Interviewer: The target's only tryptophan sits almost at the end of its chain. What surrounds it?

Designer: It belongs to an ESX-1 secretion-associated protein from Rhodococcus, whose site is largely helical and rich in nonpolar side chains. The binder is a helical minibinder of 94 residues. Every structure here is a prediction, and each verdict on binding is computed, never measured.

Interviewer: The target sequence is MSLYVDHTALEEITATCGAASRTVGEVGETVPLSVDAGDATALVLGIAALLLENGGELVAALAKTSVVVAEINTAYRNGDHDLASDLTRAWTE

The starting binder is MKKKMKTLLKNMEEDLEALKAIAKAVKKKADAGDEEVKEEYKSLKKFVDEIEDYFNVKKKAVKEVFEKSDKELIELLEQSGGGKKKAKKKLKNN

Predicted complex (target, then binder):
Amino acid sequence: MSLYVDHTALEEITATCGAASRTVGEVGETVPLSVDAGDATALVLGIAALLLENGGELVAALAKTSVVVAEINTAYRNGDHDLASDLTRAWTE
Amino acid sequence: MKKKMKTLLKNMEEDLEALKAIAKAVKKKADAGDEEVKEEYKSLKKFVDEIEDYFNVKKKAVKEVFEKSDKELIELLEQSGGGKKKAKKKLKNN
């Protein structure tokens, strides 16, 4: 078997995703939801709510990515190449 | 997961552009000398700037994850899936 796995790179990706999920989540908590745009106030708030909802889903996706990459790394270390390949394929989809 | 994150970012970017378009329209009224609209524009500008900062932080985080993970994970799939290549087929980045 000549498969090359850079475990350090996978650890760095895991850490990057985890840190990104934490940092992005903290920013979302500080976004104001109050604005006076006159007649446009309701429209502005509605559009912002949609953007922020998608932002929350993105935070969840980053956290899950960190977990999945860590599982891929562990699977390779344990020699479970079938599991690692299945998880890696799921990432790209 | 990758496609889902791309779709989320695209939707957020479209919403941000809509907010910016509204801010431009309000700014035109404020520049025409309408005093009540000047205060509304100040509030809206600040709000949109904060939403844009929120979006840019998330976009940057996802971009870093894609850049690091695409190289390592896609290469691992190619190694696992092909001990021998028949031809270099396309592998699209999206």
């Amino acid at each position: 078997m000549s498969l090359y796995v850079d475990h350090t790179a996978l650890e760095e990706i895991t850490a990057t995703c985890g840190a990104a999920s934490r940092t992005v989540g903290e920013v979302g908590e500080t976004v104001p939801l109050s604005v006076d745009a006159g007649d446009a106030t309701a429209l502005v708030l509605g559009i912002a709510a949609l953007l922020l909802e998608n932002g929350g889903e993105l935070v969840a996706a980053l956290a899950k990515t960190s977990v999945v990459v860590a599982e891929i790394n562990t699977a390779y270390r344990n020699g479970d190449h079938d599991l690692a390949s299945d998880l890696t394929r799921a990432w790209t989809e | 997961m990758k496609k889902k994150m791309k779709t989320l970012l695209k939707n957020m970017e479209e919403d941000l552009e809509a907010l910016k378009a509204i801010a431009k329209a309000v700014k035109k009224k404020a520049d025409a000398g309408d005093e009540e609209v000047k205060e509304e524009y100040k509030s809206l500008k600040k709000f949109v700037d904060e939403i844009e900062d929120y979006f840019n932080v998330k976009k940057k985080a996802v971009k870093e994850v894609f850049e690091k993970s695409d190289k390592e994970l896609i290469e691992l799939l190619e190694q696992s899936g092909g001990g021998k290549k028949k031809a270099k087929k396309k592998l699209k980045n999206n």

Substitutions are always in the binder, and each mutant is compared with the parent, the best design so far. What happens with M1F, L44M and F47Q together?

Designer: Met1, at the binder's tip, rests on target Lys64, Thr65, Val68 and Trp91. In the second helix, Leu44 meets target Ala37 and Val44, and Phe47 covers Leu33, Val35, Val44 and Ala48. The mutant ranks far worse and is dropped. It has no reliable docked position, so its contacts cannot be read. A polar glutamine may suit that greasy patch poorly, but any of the three could be responsible.

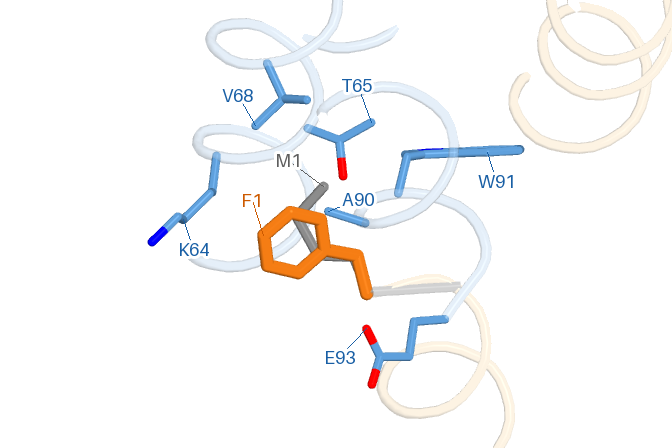
M1F beside target Lys64, Thr65, Val68 and Trp91, with the old side chain gray, the new one orange and target residues blue. Only one of the repeated predictions is pictured each time, with dashes for its possible hydrogen bonds; the discussion ignores those that don't recur across predictions.

Interviewer: What about K2R, V26Y and I51F?

Designer: Lys2 lies against target Trp91 and shares a backbone hydrogen bond with it. Val26, in the first helix, has no lasting partner, and Ile51, in the second, touches only target Leu51. Predicted affinity rises, and this becomes the parent. Arg2 keeps the bond and adds target Thr92. Tyr26 reaches Ala37 and Ala40, hydrogen-bonding to the Ala37 backbone, while Phe51 spreads over Val31, Pro32, Ala48, Leu51 and Leu52. Larger side chains plausibly cover more of the target, though the credit cannot yet be divided.

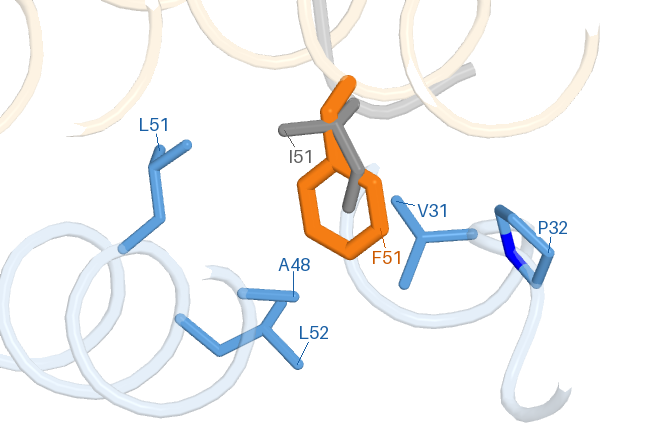
I51F among target Val31, Pro32, Ala48, Leu51 and Leu52.

Interviewer: How does K90L fare on that background?

Designer: Lys90 is in the binder's third helix, with no persistent target contact. The mutant ranks far better and takes over as parent. Leu90 has no steady partner either, so direct contacts don't explain it. Elsewhere, binder Met1 gains target Val68 and Ala90, including a backbone bond to the latter, while a few other contacts go. Leucine may stabilize the binder's fold or shift how it sits.

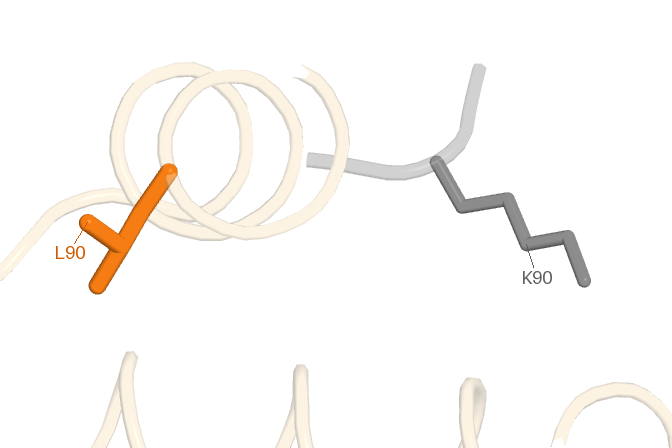
K90L, with the old binder laid onto the new pose and no target residue near enough to draw.

Interviewer: Suppose we combine D15V, Q79I and S80Q.

Designer: Asp15, in the first helix, touches target Ile47 and Leu51. In the second, Gln79 meets target Leu3 and bonds to the Tyr4 backbone, and Ser80 bonds to Ser85. Predicted affinity is about level, so the parent stays. Val15 adds target Leu50, Ile79 trades the hydrogen bond for packing along Leu3, Tyr4 and Val5, and Gln80 bonds to Tyr76 and Thr88. Gains and losses may cancel.

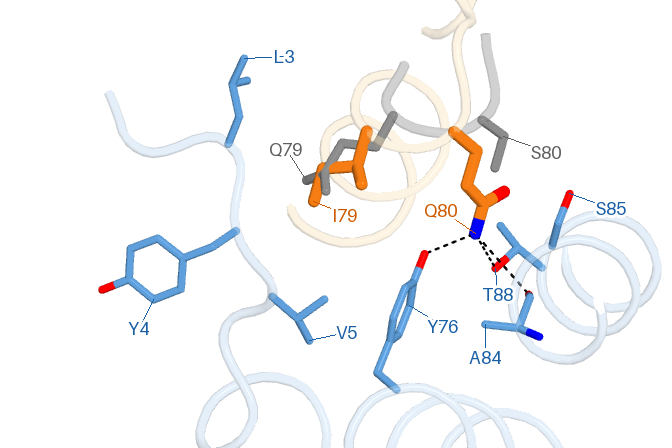
Q79I and S80Q near target Leu3, Tyr4, Val5, Tyr76, Ser85 and Thr88.

Interviewer: And reversing a charge with K68E?

Designer: Lys68, in the second helix, leans on target Thr16. The ranking hardly moves, and lysine stays. Glu68 hydrogen-bonds to Thr16 but also approaches the target's negative Glu12, which could offset that bond.

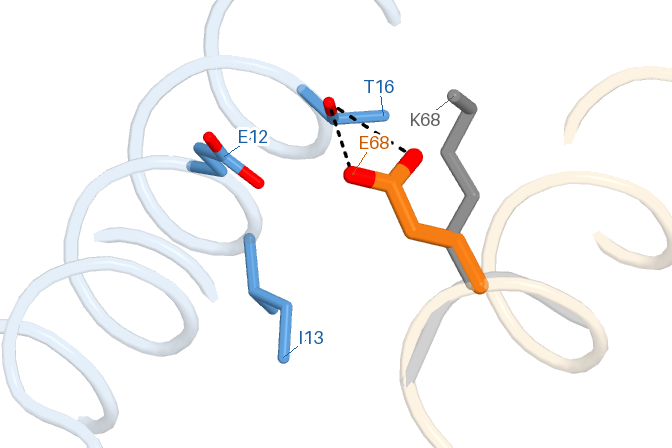
K68E beside target Glu12, Ile13 and Thr16.

Interviewer: What if F51I restores the original isoleucine?

Designer: Phe51 covers target Val31, Pro32, Ala48, Leu51 and Leu52. The mutant is predicted to bind about as tightly, and the parent is retained. Ile51 touches only target Leu51, so the ring's wider reach seems dispensable here. That suggests K2R or V26Y contributes more to the earlier gain, although the background now differs.

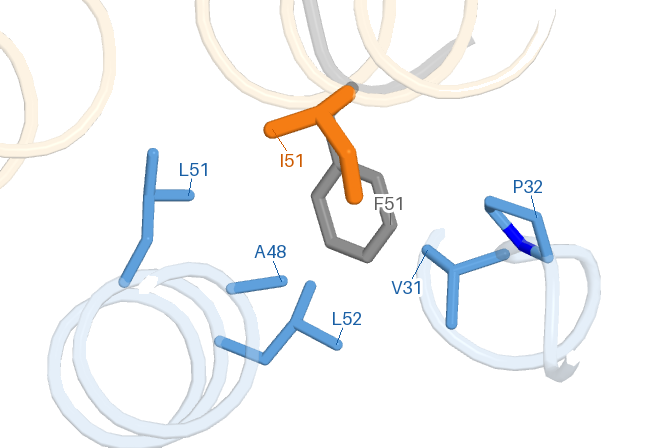
F51I among target Val31, Pro32, Ala48, Leu51 and Leu52.

Interviewer: Take R2N, L19E and E50L.

Designer: Arg2 bonds to the target's Trp91 backbone and touches Thr92. Leu19, in the first helix, sits on target Val44 and Ile47, and Glu50, in the second, on Pro32. Predicted affinity falls sharply, and the set is discarded. Asn2 has no stable contact, and binder Met1 loses several. Leu50 still meets Pro32, while Glu19 puts a charge against Val44 and Ile47. Both that charge and the loosened tip are plausible costs.

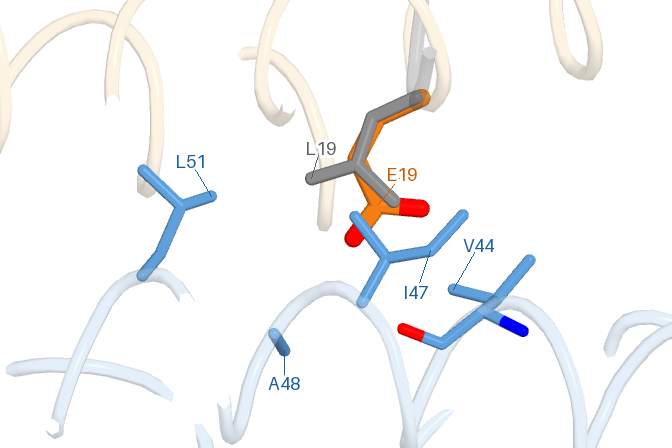
L19E facing target Val44, Ile47, Ala48 and Leu51.

Interviewer: How about M5F, L8A and A18G, all in the first helix?

Designer: Met5 lies on target Leu58, Ala61 and Leu62, and Leu8 on Asn54, Glu57 and Leu58. Ala18 just grazes Ile47. This mutant is predicted to bind more weakly and is not kept. Phe5 loses Leu58, Ala8 retains only Leu58, and Gly18 still skims Ile47. The binder's tip also loses backbone bonds to target Trp91 and Thr92, though it gains one to Glu93. Thinner packing or glycine's tendency to weaken helices could each contribute.

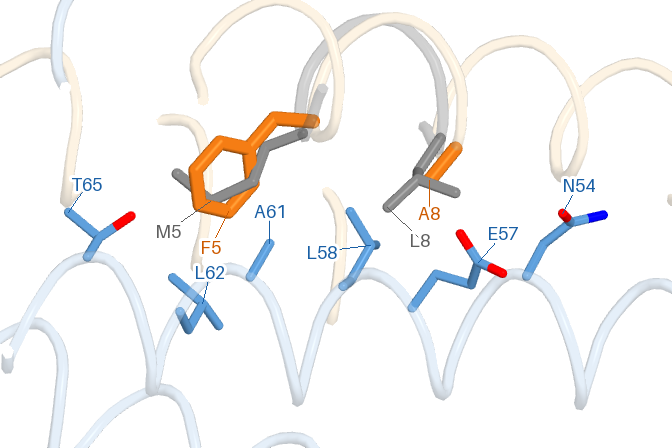
M5F and L8A along target Asn54, Glu57, Leu58, Ala61 and Leu62.

Interviewer: What does L73E do by itself?

Designer: Leu73, in the second helix, nestles against target Trp91 and Thr92. The mutant ranks far worse, so leucine remains. Glu73 touches the same pair, but binder Met1 loses its backbone bonds to target Ala90 and Trp91. A carboxylate is costly to shield from water, and placing it against the tryptophan probably unsettles this whole corner.

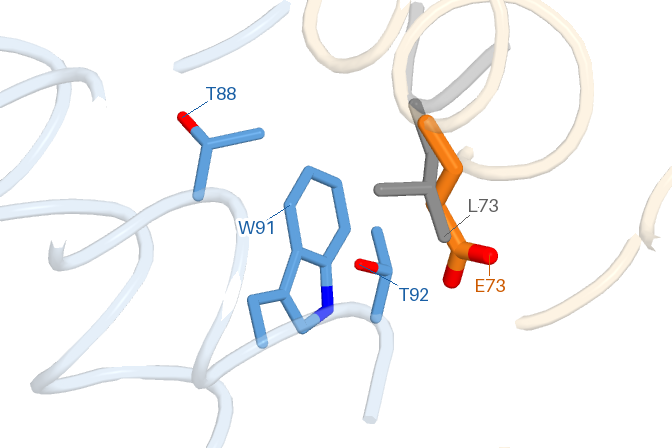
L73E next to target Thr88, Trp91 and Thr92.

Interviewer: And K4L, near the binder's tip?

Designer: Lys4 makes a backbone hydrogen bond with target Glu93. Predicted affinity is essentially unchanged, and the parent stands. Leu4 makes the same bond, which fits an interaction that doesn't rely on the side chain.

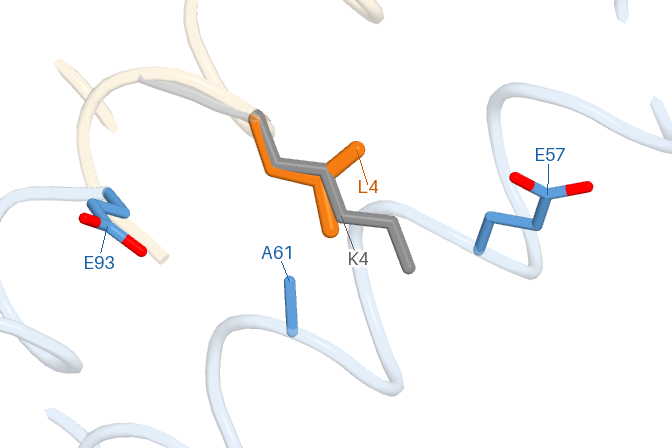
K4L near target Glu57, Ala61 and Glu93.

Interviewer: What comes of R2N, L8A and Q79H together?

Designer: Arg2 engages target Trp91 and Thr92, Leu8 covers Asn54, Glu57 and Leu58, and Gln79 holds Leu3 and the Tyr4 backbone. The mutant is predicted to bind much more weakly and is set aside. Here Asn2 keeps both partners and even adds a bond to Trp91. Ala8 again meets only Leu58, and His79 loses the Tyr4 bond. R2N and L8A each recur in weaker mutants, making them suspects, but neither appears alone.

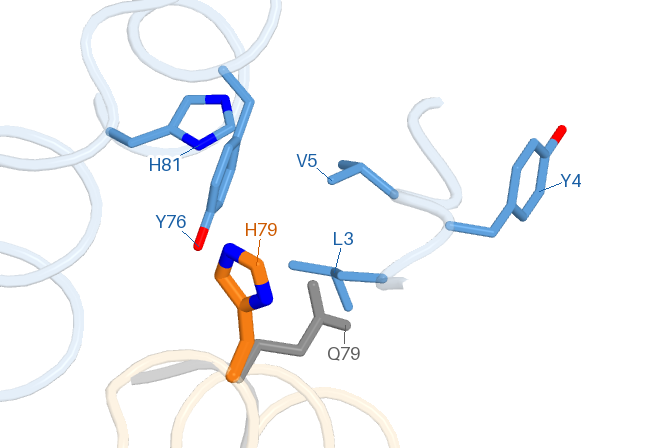
Q79H near target Leu3, Tyr4, Val5 and Tyr76.

Interviewer: Does L44I make a difference?

Designer: In the parent, Leu44 touches only target Val44. The two designs rank about equally, so leucine stays. Ile44 merely brushes target Val35, Asp36 and Ala37, suggesting that this position contributes little direct packing.

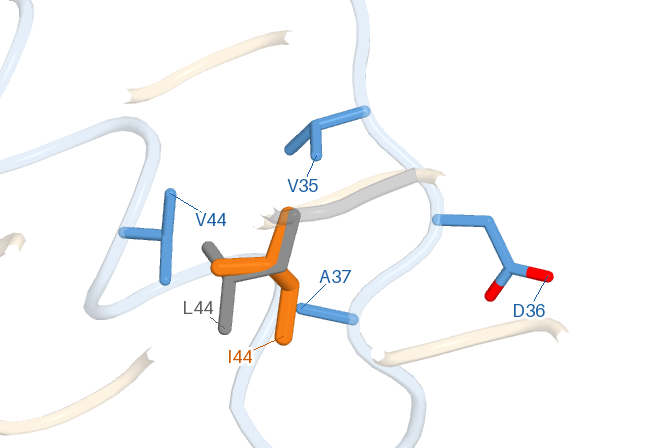
L44I near target Val35, Asp36, Ala37 and Val44.

Interviewer: What about a proline, K3P?

Designer: Lys3 rests on target Glu93 and forms backbone bonds with both Thr92 and Glu93. Predicted affinity falls, and proline is not adopted. Pro3 still touches Glu93, but both bonds vanish, as does the one from binder Lys4. Proline has no backbone NH to donate and restricts the chain's shape, which likely disrupts this pairing.

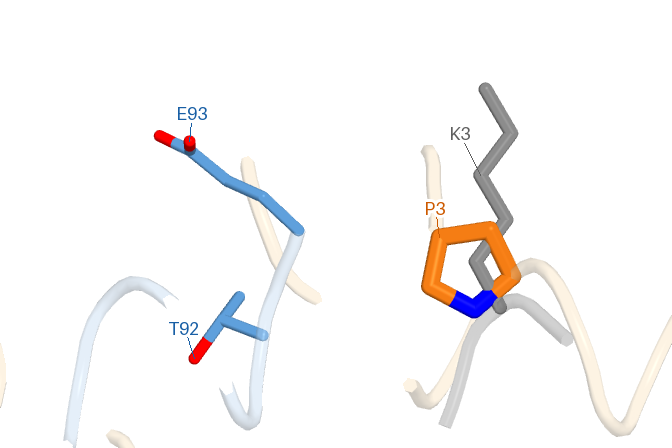
K3P beside target Thr92 and Glu93.

Interviewer: Returning to the second helix, how does K68N compare?

Designer: Lys68's one partner is target Thr16. There is no clear change in ranking, and the parent carries on. Asn68 only skims target Ile13 and Thr16. With lysine, glutamate and asparagine all comparable, this position looks tolerant.

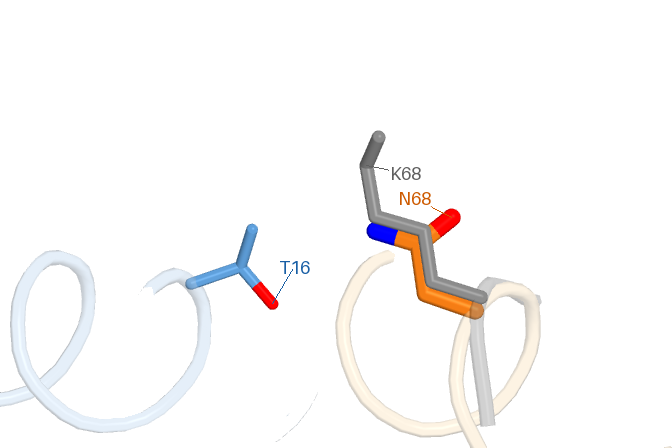
K68N beside target Thr16.

Interviewer: Consider R2A, K68R and L91V.

Designer: Arg2 meets target Trp91 and Thr92, and Lys68 meets Thr16. The binder's own Leu91, in its third helix, also touches target Thr92. Predicted affinity falls a long way, and none of these is carried forward. Ala2 keeps the Trp91 backbone bond but leaves Thr92, Val91 loses steady contact, and Arg68 bonds to Thr16. Binder Met1 also loses bonds to target Ala90 and Trp91. Given the tolerance at binder position 68, I suspect the two smaller side chains near the target's tail.

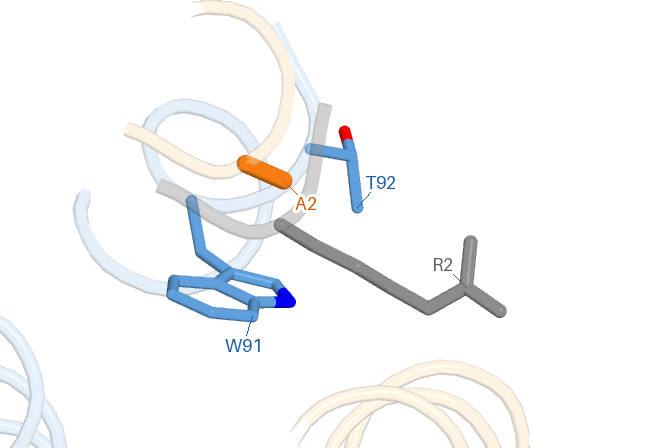
R2A beside target Trp91 and Thr92.

Interviewer: What does V57I bring?

Designer: Val57, in the second helix, is just within reach of target Val24 and Val27. The mutant ranks much like the parent, which stays. Ile57 now packs against Val27, but one added carbon at the edge apparently counts for little.

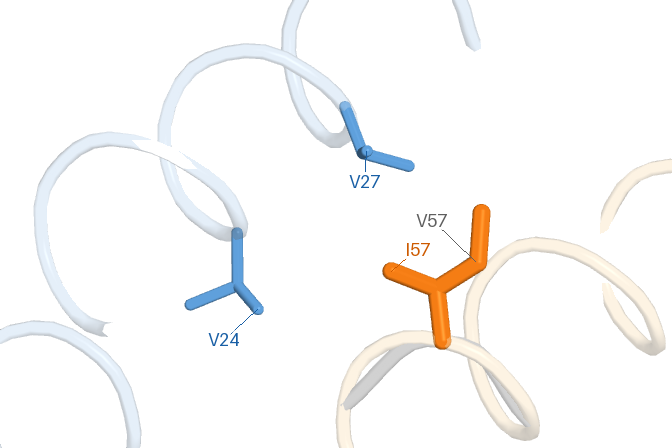
V57I near target Val24 and Val27.

Interviewer: And F47L?

Designer: Phe47 spans target Pro32, Ser34, Val35, Val44, Leu45 and Ala48. Predicted affinity holds roughly steady, and phenylalanine is retained. Leu47 reaches only Val35 and Val44, so a smaller nonpolar side chain seems sufficient.

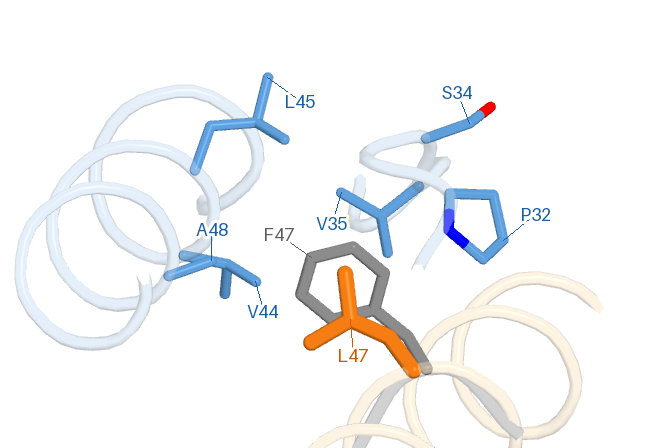
F47L among target Pro32, Ser34, Val35, Val44, Leu45 and Ala48.

Interviewer: Which design comes out best overall?

Designer: The one carrying K2R, V26Y, I51F and K90L. It ranks far better than the start, with a confidently predicted interface.

Its sequence is MRKKMKTLLKNMEEDLEALKAIAKAYKKKADAGDEEVKEEYKSLKKFVDEFEDYFNVKKKAVKEVFEKSDKELIELLEQSGGGKKKAKKLLKNN

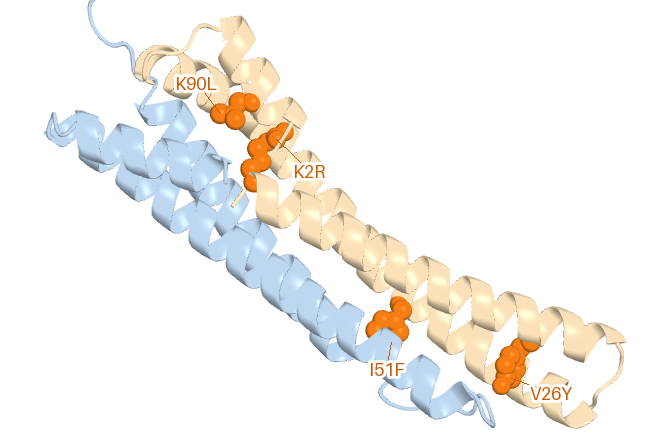
The final complex, with the target pale blue, the binder pale orange and side chains that differ from the start as orange spheres.

Interviewer: So what does this target want from a binder?

Designer: The predictions favor close engagement of its tail, from Ala90 to Glu93. That means backbone hydrogen bonds from the binder's first four residues and a nonpolar Leu73 against target Trp91. Arg2 is worth keeping, since every mutant replacing it ranks far worse, though always alongside other substitutions.

Along the target's helices, the favored design uses nonpolar binder residues Met5, Leu8, Met12 and Leu19, with Tyr26 reaching target Ala37. Binder positions 47 and 51 each accept an aromatic or an aliphatic side chain, while 4, 44, 57 and 68 tolerate their single substitutions. Leu90 is strongly favored despite having no steady target contact.

The clearest things to avoid are glutamate at binder position 73 and proline at 3. Combined mutants also argue, less firmly, against glutamine at 47, glutamate at 19, and shrinking binder Leu8 or Leu91.